# Reading a nanobody's interface with an oxidoreductase subunit

The target is the delta subunit of a putative keto/oxoacid ferredoxin oxidoreductase from Carboxydothermus, possibly just one domain of it. All structures and binding changes here are computed, with no measurement to confirm them.

Target sequence: MPKIIYVQNLCKACGLCVEFCPVKAITFTDNLNEKGYRVLSFDQEVCTACGTCYRMCPDLAITVQREGR

Starting nanobody: DVQLVESGGGLVNPGGSLRLSCAASGRPISTDDMGWFRQAPGKEREFVVAIDWDGNTYDAVSLEGRFTISRDNAKNTVYLQINSLRPEDTAVYYCASFTIDDDDDFVIIDDIKYWGQGTLVTVSS

The predicted pose of the binder on its target:
Amino acid sequence: MPKIIYVQNLCKACGLCVEFCPVKAITFTDNLNEKGYRVLSFDQEVCTACGTCYRMCPDLAITVQREGR
Amino acid sequence: DVQLVESGGGLVNPGGSLRLSCAASGRPISTDDMGWFRQAPGKEREFVVAIDWDGNTYDAVSLEGRFTISRDNAKNTVYLQINSLRPEDTAVYYCASFTIDDDDDFVIIDDIKYWGQGTLVTVSS
């Protein structure tokens, strides 16, 4: 199963990935990145690696890793 | 402090290949996680590929395996091999150092400490 790659420093906490994740695997944490935005947490037990968060992220902070790692 | 300098960019035809170099100075980068980002005109900077200090690599599925990162710790240098170039690969390519937290199901890239100045890759059509 391919992994999600999250680049914390690029995220501006818009919340689109949280809203549109079909299995609700993404939540905001209380931690802040270097720019003061709340960082995300990904629930590895429910995630299906569907790529919706990748396609929705306007900051290009989320990428799907190519399988075969 | 570490200074990163990219080189190897240029104008290439579609289907061609390029090898970019990222020379580090200031201290050895052998214990650092390193990677490449790119920024196309009018777009946000995006992740391309990374290599951890142990040699494991991470690349975006959308790039279809066309981008290969390697490191040569003896030369304090990281490389990006780009094959099968397409017009959409036109961008400024940046070398960076950061932290990779690879938790079996998710990879988190954090603590981007240093950025290079960038090298422009232009793919003609």

Numbering runs sequentially along each chain, without an antibody scheme.

In the starting design, the binder's CDR3 loop lies along the target strand spanning Ile4 to Val7. Binder Val107 and Ile109 pair with the target backbone, Phe106 rests against target Ile4, Phe42, Asp43, Gln44 and Cys47, and Asp102 forms a salt bridge with target Lys3. In CDR2, Asp59 forms another with target Arg66. From the binder's framework, Phe37 covers target Val7 and Leu10, while Phe47 covers target Ile5 and Thr63.

## Step 1: Leucine in place of Tyr58, glutamate in place of Asp105, leucine in place of Ile109

Problem: How do these CDR2 and CDR3 substitutions compare with the starting design?

Solution: The predicted effect is strongly negative, and the start is retained. Binder Tyr58 only grazed the target, Asp105 rested on target Gln44, and Ile109 paired with target Tyr6 and Gln8. Leucine favors strands less than isoleucine does, which may matter, but no reliable pose emerges to show the cause.

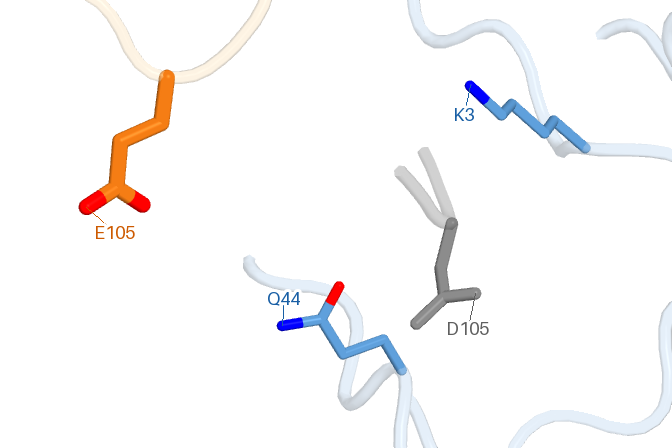
Glutamate in place of Asp105, overlaid on the earlier pose near target Lys3 and Gln44, with old side chains gray, new ones orange and target residues blue. Dashes in these pictures mark polar contacts in a single prediction; a bond that most other predictions lack is treated as absent in the text.

## Step 2: Glutamate in place of Asp104, phenylalanine in place of Asp105

Problem: What follows from enlarging these neighboring CDR3 residues?

Solution: A large negative effect is predicted, so the start stays. Binder Asp104 brushed target Lys3 and Asp105 lay against target Gln44. The variant cannot be placed with confidence, and those modest contacts do not explain the loss.

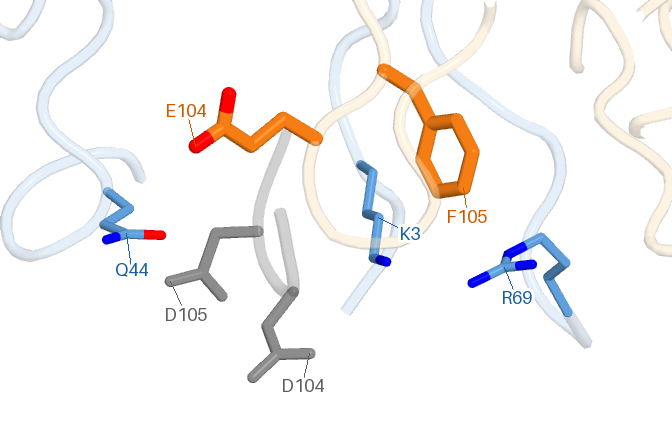
Glutamate in place of Asp104 and phenylalanine in place of Asp105, overlaid on the earlier pose near target Lys3 and Gln44.

## Step 3: Glutamate in place of Phe106

Problem: How does the design fare when this CDR3 ring becomes an acid?

Solution: The predicted effect is positive, making this the best design so far. The ring's broad packing gives way to glancing contact with target Lys3, Ile4 and Phe42, and binder Asp105 leaves target Gln44. These contacts do not explain the gain.

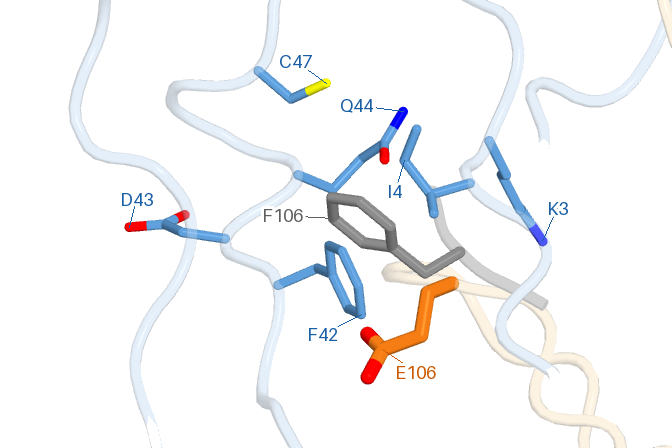
Glutamate in place of Phe106, with target Lys3, Ile4, Phe42, Gln44 and Cys47.

## Step 4: Valine in place of Thr57, isoleucine in place of Asp110

Problem: What do hydrophobic residues at these CDR2 and CDR3 positions do?

Solution: Their predicted effect is positive, and both are carried forward. Binder position 57 still only skims target Gln65. Whereas Asp110 rested on target Gln8, Ile110 covers target Ile5 and Val7 and pairs with the backbone of target Tyr6 and Gln8.

The binder strand has slipped by one residue, so Ile108 and Ile110 take over the former roles of Val107 and Ile109. A strand-favoring hydrophobe plausibly suits this nonpolar surface, although it is not tested alone.

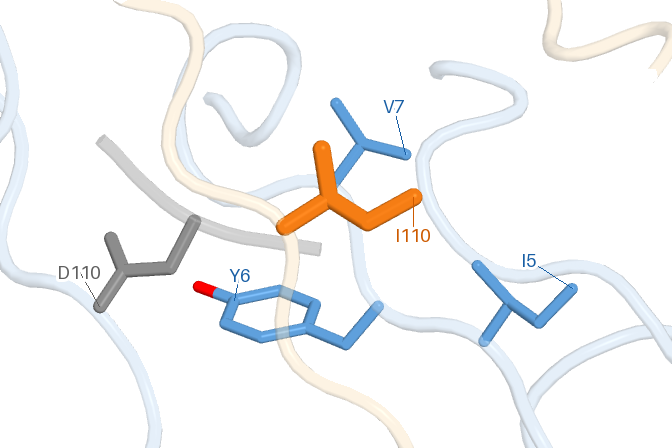
Isoleucine in place of Asp110 beside target Ile5, Tyr6 and Val7, with the old binder overlaid on the new pose.

## Step 5: Leucine in place of Val107, valine in place of Ile108, tyrosine in place of Asp111

Problem: How does the CDR3 strand respond?

Solution: The predicted effect is sharply negative, and the step 4 design stands. Binder Val108 and Tyr111 keep their predecessors' contacts, but Leu107 loses its packing and backbone hydrogen bond with target Gln44. Binder Glu106 also loses its bond to that glutamine, suggesting that this end of the strand is disturbed.

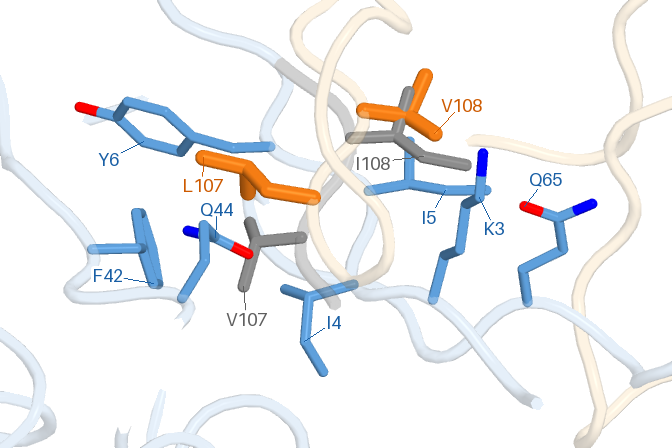
Valine in place of Ile108 and leucine in place of Val107, with target Ile4, Ile5, Phe42 and Gln44.

## Step 6: Glutamate in place of Asp105, valine in place of Ile110, phenylalanine in place of Asp111

Problem: Which way do these CDR3 substitutions move predicted binding?

Solution: The effect is strongly negative in the prediction, and none is kept. Binder Glu105 loses the backbone bond to target Lys3. Val110 preserves strand pairing but no longer covers target Ile5. Phe111 extends beyond target Gln8 to Asn9 and Glu34, apparently without compensating.

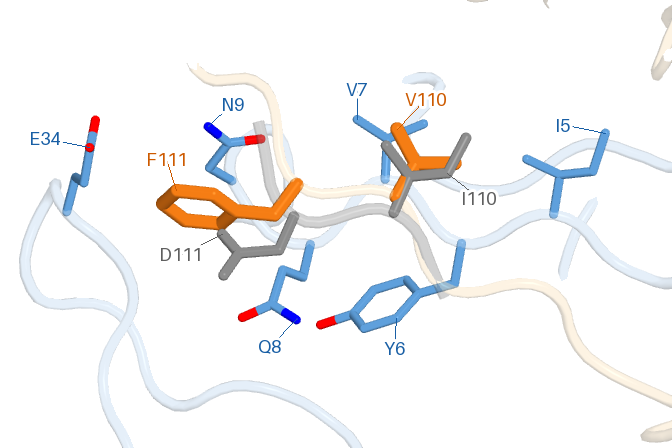
Valine in place of Ile110 and phenylalanine in place of Asp111, with target Ile5, Val7, Gln8, Asn9 and Glu34.

## Step 7: Serine in place of Phe98

Problem: What happens when this early CDR3 residue shrinks?

Solution: The predicted effect is essentially neutral, so the step 4 design remains. Neither residue touches the target consistently. Nearby contacts mostly change hands, with binder Asp104 replacing Asp105 at target Lys3 and Gln44.

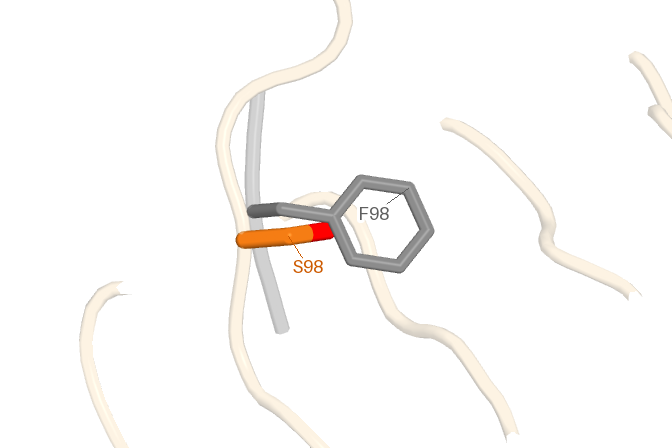
Serine in place of Phe98, with no target residue close enough to draw.

## Step 8: Valine in place of Ile108, tyrosine in place of Asp111, tryptophan in place of Ile112

Problem: How does CDR3 take one smaller residue and two aromatics?

Solution: The predicted effect is negative and large, so all are dropped. Binder Ile108 covered target Lys3 and Ile5, Asp111 met target Gln8, and Ile112 lay on target Val7 and Asn9. Adjacent rings might crowd the strand's end, but without a dependable pose this is conjecture.

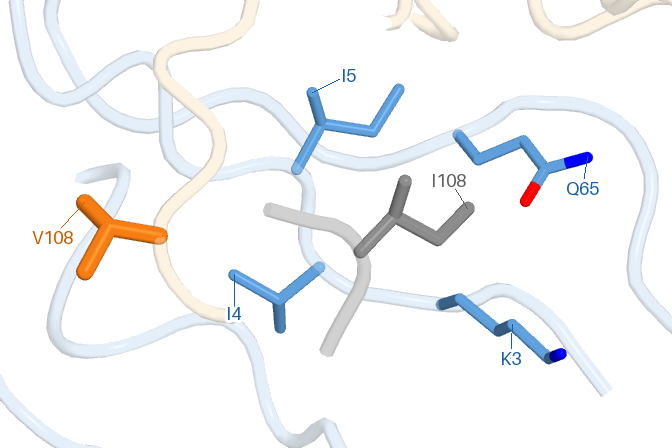
Valine in place of Ile108, overlaid on the earlier pose near target Lys3, Ile4 and Ile5.

## Step 9: Valine in place of Trp53, glycine in place of Asp104, threonine in place of Asp111

Problem: What comes of this CDR2 substitution together with removing two CDR3 charges?

Solution: A positive effect is predicted, and this becomes the best design so far. Binder position 53 still has no lasting contact. Gly104 takes over Asp105's backbone bond to target Lys3, while Thr111 hydrogen-bonds to target Gln8, where aspartate only packed. Binder Trp115 also reaches target Leu10. Glycine's flexibility and threonine's strand preference may both contribute.

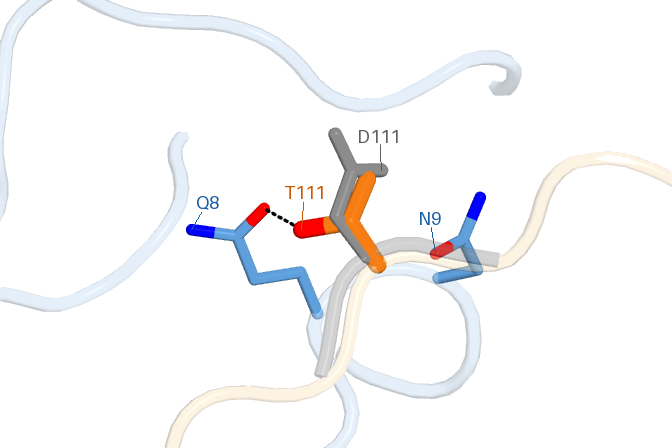
Threonine in place of Asp111, with target Gln8 and Asn9.

## Step 10: Phenylalanine in place of Val107

Problem: What does a ring do at this CDR3 position?

Solution: Its predicted effect is strongly negative, so valine stays. Binder Val107 nestled against target Ile4, Phe42 and Gln44. Phe107 keeps the backbone bond to that glutamine but lies against target Lys3 in a changed pose, suggesting that the ring is too large for valine's niche.

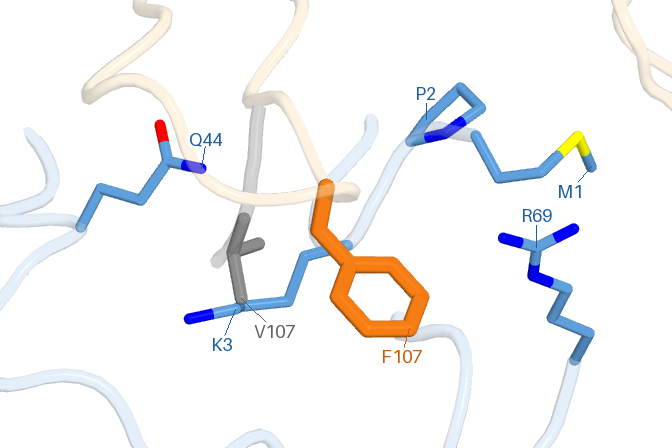
Phenylalanine in place of Val107 near target Lys3 and Gln44, with the old binder overlaid on the new pose.

## Step 11: Leucine in place of Val57, lysine in place of Asp59, proline in place of Asp102

Problem: How do these CDR2 and CDR3 substitutions fare together?

Solution: The prediction is a large negative effect, leaving step 9 ahead. Binder Leu57 remains peripheral. Lys59 keeps its backbone bond to target Arg66 but loses the packing and salt bridge. Pro102 lets go of target Lys3, as does Gly104. Losing both charge pairs is a likely cause.

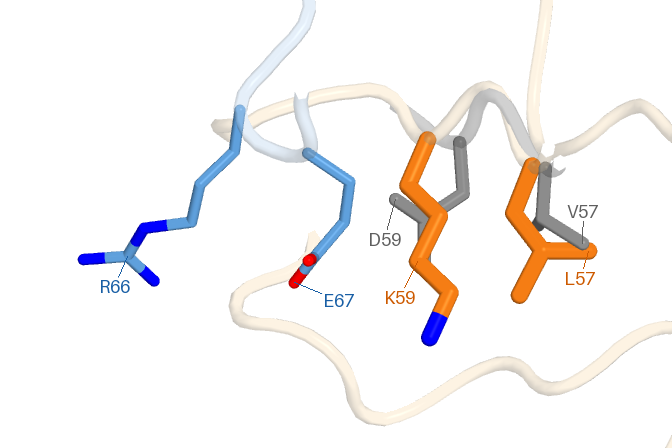
Lysine in place of Asp59 and leucine in place of Val57, with target Arg66 and Glu67.

## Step 12: Serine in place of Gly104, isoleucine in place of Val107, serine in place of Thr111

Problem: What do these modest CDR3 changes add up to?

Solution: The predicted effect is negative, and they are set aside. Binder Ser104 gains a hydrogen bond to target Gln44, and Ser111 keeps the one to target Gln8. However, Ile107 and Glu106 lose their backbone bonds to target Gln44. This echoes step 5 and suggests that position 107 has little spare room.

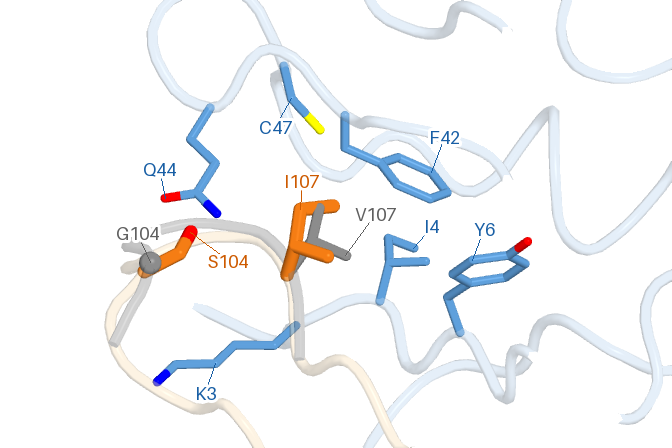
Isoleucine in place of Val107 and serine in place of Gly104, with target Lys3, Ile4, Phe42 and Gln44.

## Step 13: Tyrosine in place of Ile112

Problem: How does a lone aromatic substitution fare late in CDR3?

Solution: Tyrosine has a negative predicted effect, so isoleucine is retained. Both contact target Val7 and Asn9, but binder Phe37 now loses target Val7 and Leu10. The ring may displace that framework packing, and a new salt bridge from binder Arg45 to target Glu34 apparently cannot compensate.

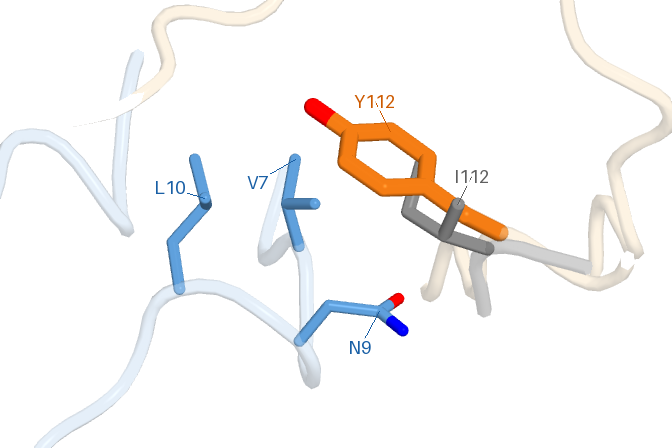
Tyrosine in place of Ile112, with target Val7, Asn9 and Leu10.

## Step 14: Arginine in place of Asp102, tyrosine in place of Glu106, asparagine in place of Thr111

Problem: What results from making CDR3 less acidic this way?

Solution: The predicted effect is heavily negative, and step 9 still leads. Binder Tyr106 adds contacts with target Lys3, Ile4 and Cys47, and Asn111 still bonds to target Gln8. Yet Arg102 gives up the salt bridge to target Lys3, and Gly104 loses its bond there. Like charges may push this part of the loop away.

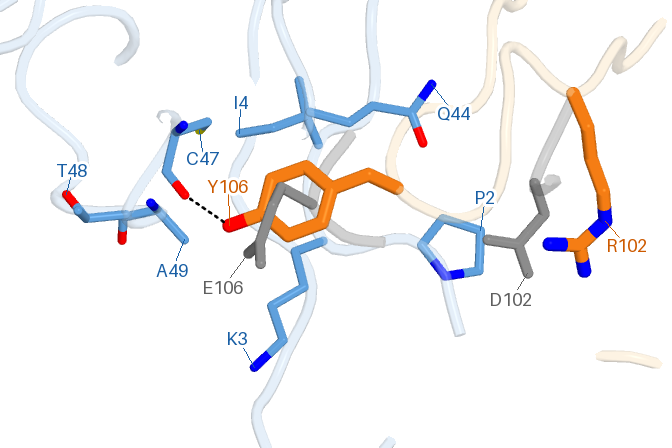
Tyrosine in place of Glu106 and arginine in place of Asp102, with target Pro2, Lys3, Gln44 and Cys47.

## Step 15: Glutamate in place of Asp102, glutamate in place of Gly104, valine in place of Ile108

Problem: What is expected from these CDR3 substitutions?

Solution: A strongly negative effect is predicted, and none is adopted. Binder Val108 preserves its contacts, but neither glutamate holds target Lys3 as aspartate and glycine did. Negative charge alone seems insufficient, so side-chain length and loop shape probably matter too.

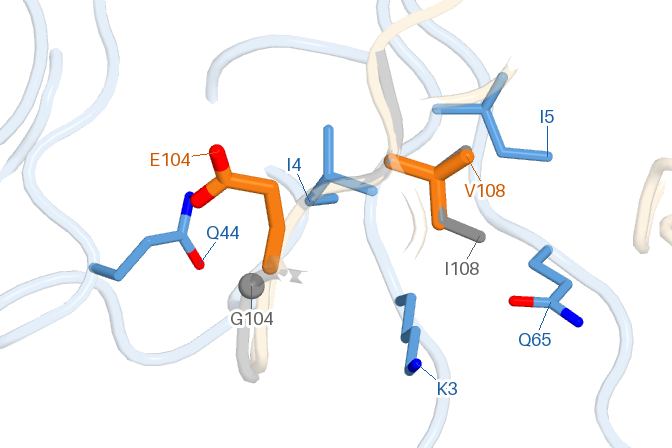
Valine in place of Ile108 and glutamate in place of Gly104, with target Lys3, Ile5 and Gln44.

## Step 16: Tryptophan in place of Val57, serine in place of Phe98, lysine in place of Glu106

Problem: How does a CDR3 charge reversal fare alongside these other substitutions?

Solution: The predicted effect is positive, giving a new best design so far. Binder Trp57 only brushes target Arg66, and Ser98 stays clear of the interface. Lys106 keeps glutamate's contacts, adds hydrogen bonds to the backbone of target Gln44 and Cys47, and reaches target Ala49. Its amine can donate to backbone carbonyls, making it a plausible contributor, though it is not isolated.

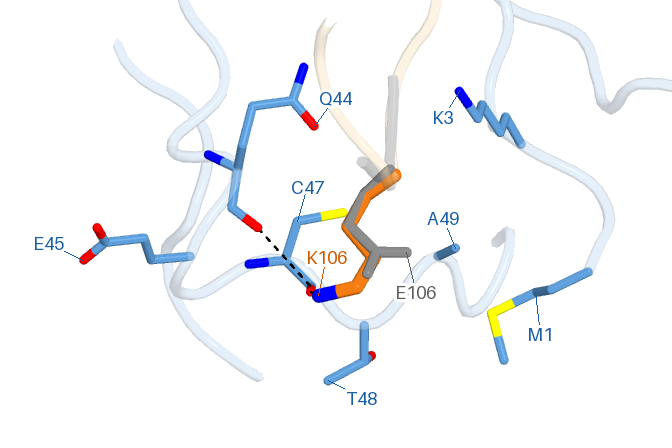
Lysine in place of Glu106, with target Gln44, Cys47 and Ala49.

## Step 17: Tyrosine in place of Asp59, leucine in place of Val107, glutamine in place of Ile108

Problem: How do these CDR2 and CDR3 substitutions compare with step 16?

Solution: Their predicted effect is strongly negative, so they are discarded. No trustworthy pose is found. The substitutions remove the acid paired with target Arg66, enlarge the residue beside target Phe42 and put a polar group where isoleucine covered target Ile5. Any of these could contribute.

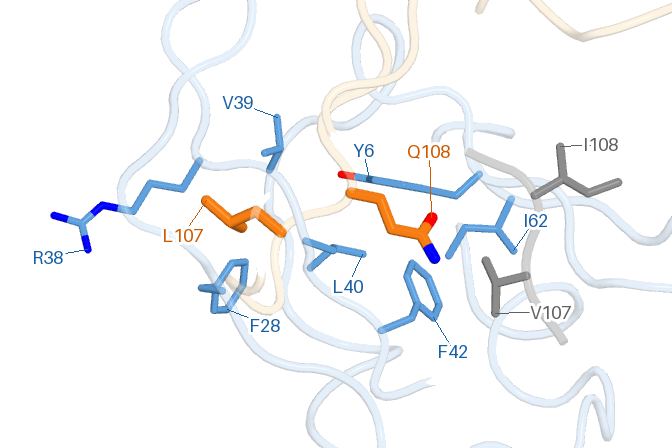
Glutamine in place of Ile108 and leucine in place of Val107, overlaid on the earlier pose near target Tyr6, Leu40 and Phe42.

## Step 18: Asparagine in place of Lys106, glutamate in place of Ile112

Problem: What do these polar CDR3 replacements do?

Solution: The predicted effect is large and negative, and step 16 stands. The complex cannot be modelled confidently. Asparagine may be too short to reach the backbone of target Gln44 and Cys47, while glutamate would bring charge against nonpolar target Val7.

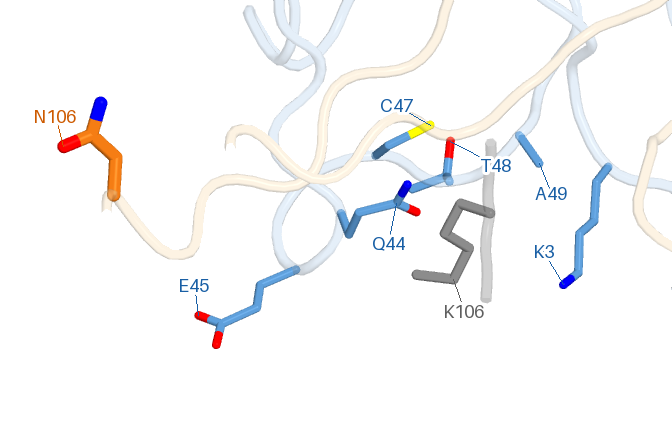
Asparagine in place of Lys106, overlaid on the earlier pose near target Gln44, Cys47 and Ala49.

## The overall best design

The step 16 design is best overall, with a confidently modelled interface and a large positive predicted effect relative to the start. Its new residues are Val53, Trp57, Ser98, Gly104, Lys106, Ile110 and Thr111.

Final nanobody: DVQLVESGGGLVNPGGSLRLSCAASGRPISTDDMGWFRQAPGKEREFVVAIDVDGNWYDAVSLEGRFTISRDNAKNTVYLQINSLRPEDTAVYYCASSTIDDDGDKVIIITIKYWGQGTLVTVSS

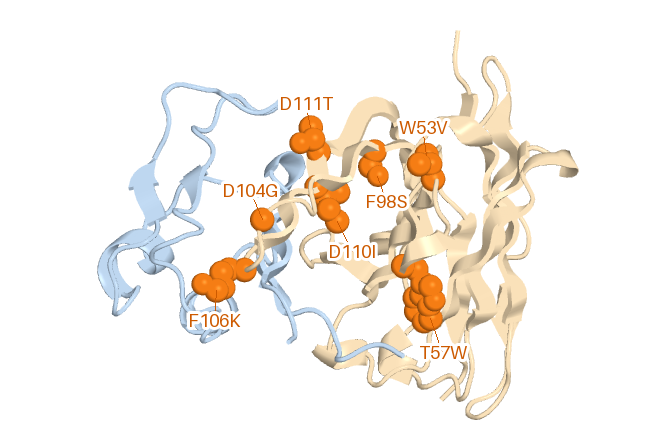
The final complex, with the target pale blue, the binder pale orange and side chains that differ from the start as orange spheres.

## What this target wants from a binder

The predictions favor a CDR3 strand paired with the backbone of target Ile4, Tyr6 and Gln8. Isoleucines at binder positions 108, 110 and 112 cover target Ile5 and Val7, supported by framework Phe37 and Phe47. Compact Val107 fits beside target Ile4 and Phe42.

Around this core, the favored binder residues are Asp102 and Gly104 at target Lys3, Asp59 at target Arg66, Thr111 at target Gln8, and Lys106 at the backbone of target Gln44 and Cys47. These preferences come from combined substitutions, so their individual contributions remain uncertain.

The clearest things to avoid are phenylalanine at binder position 107 and tyrosine at 112, each unfavorable alone. Combined substitutions also argue against replacing either salt-bridging aspartate or shrinking the strand's isoleucines. Extra contact by itself does not ensure better predicted binding.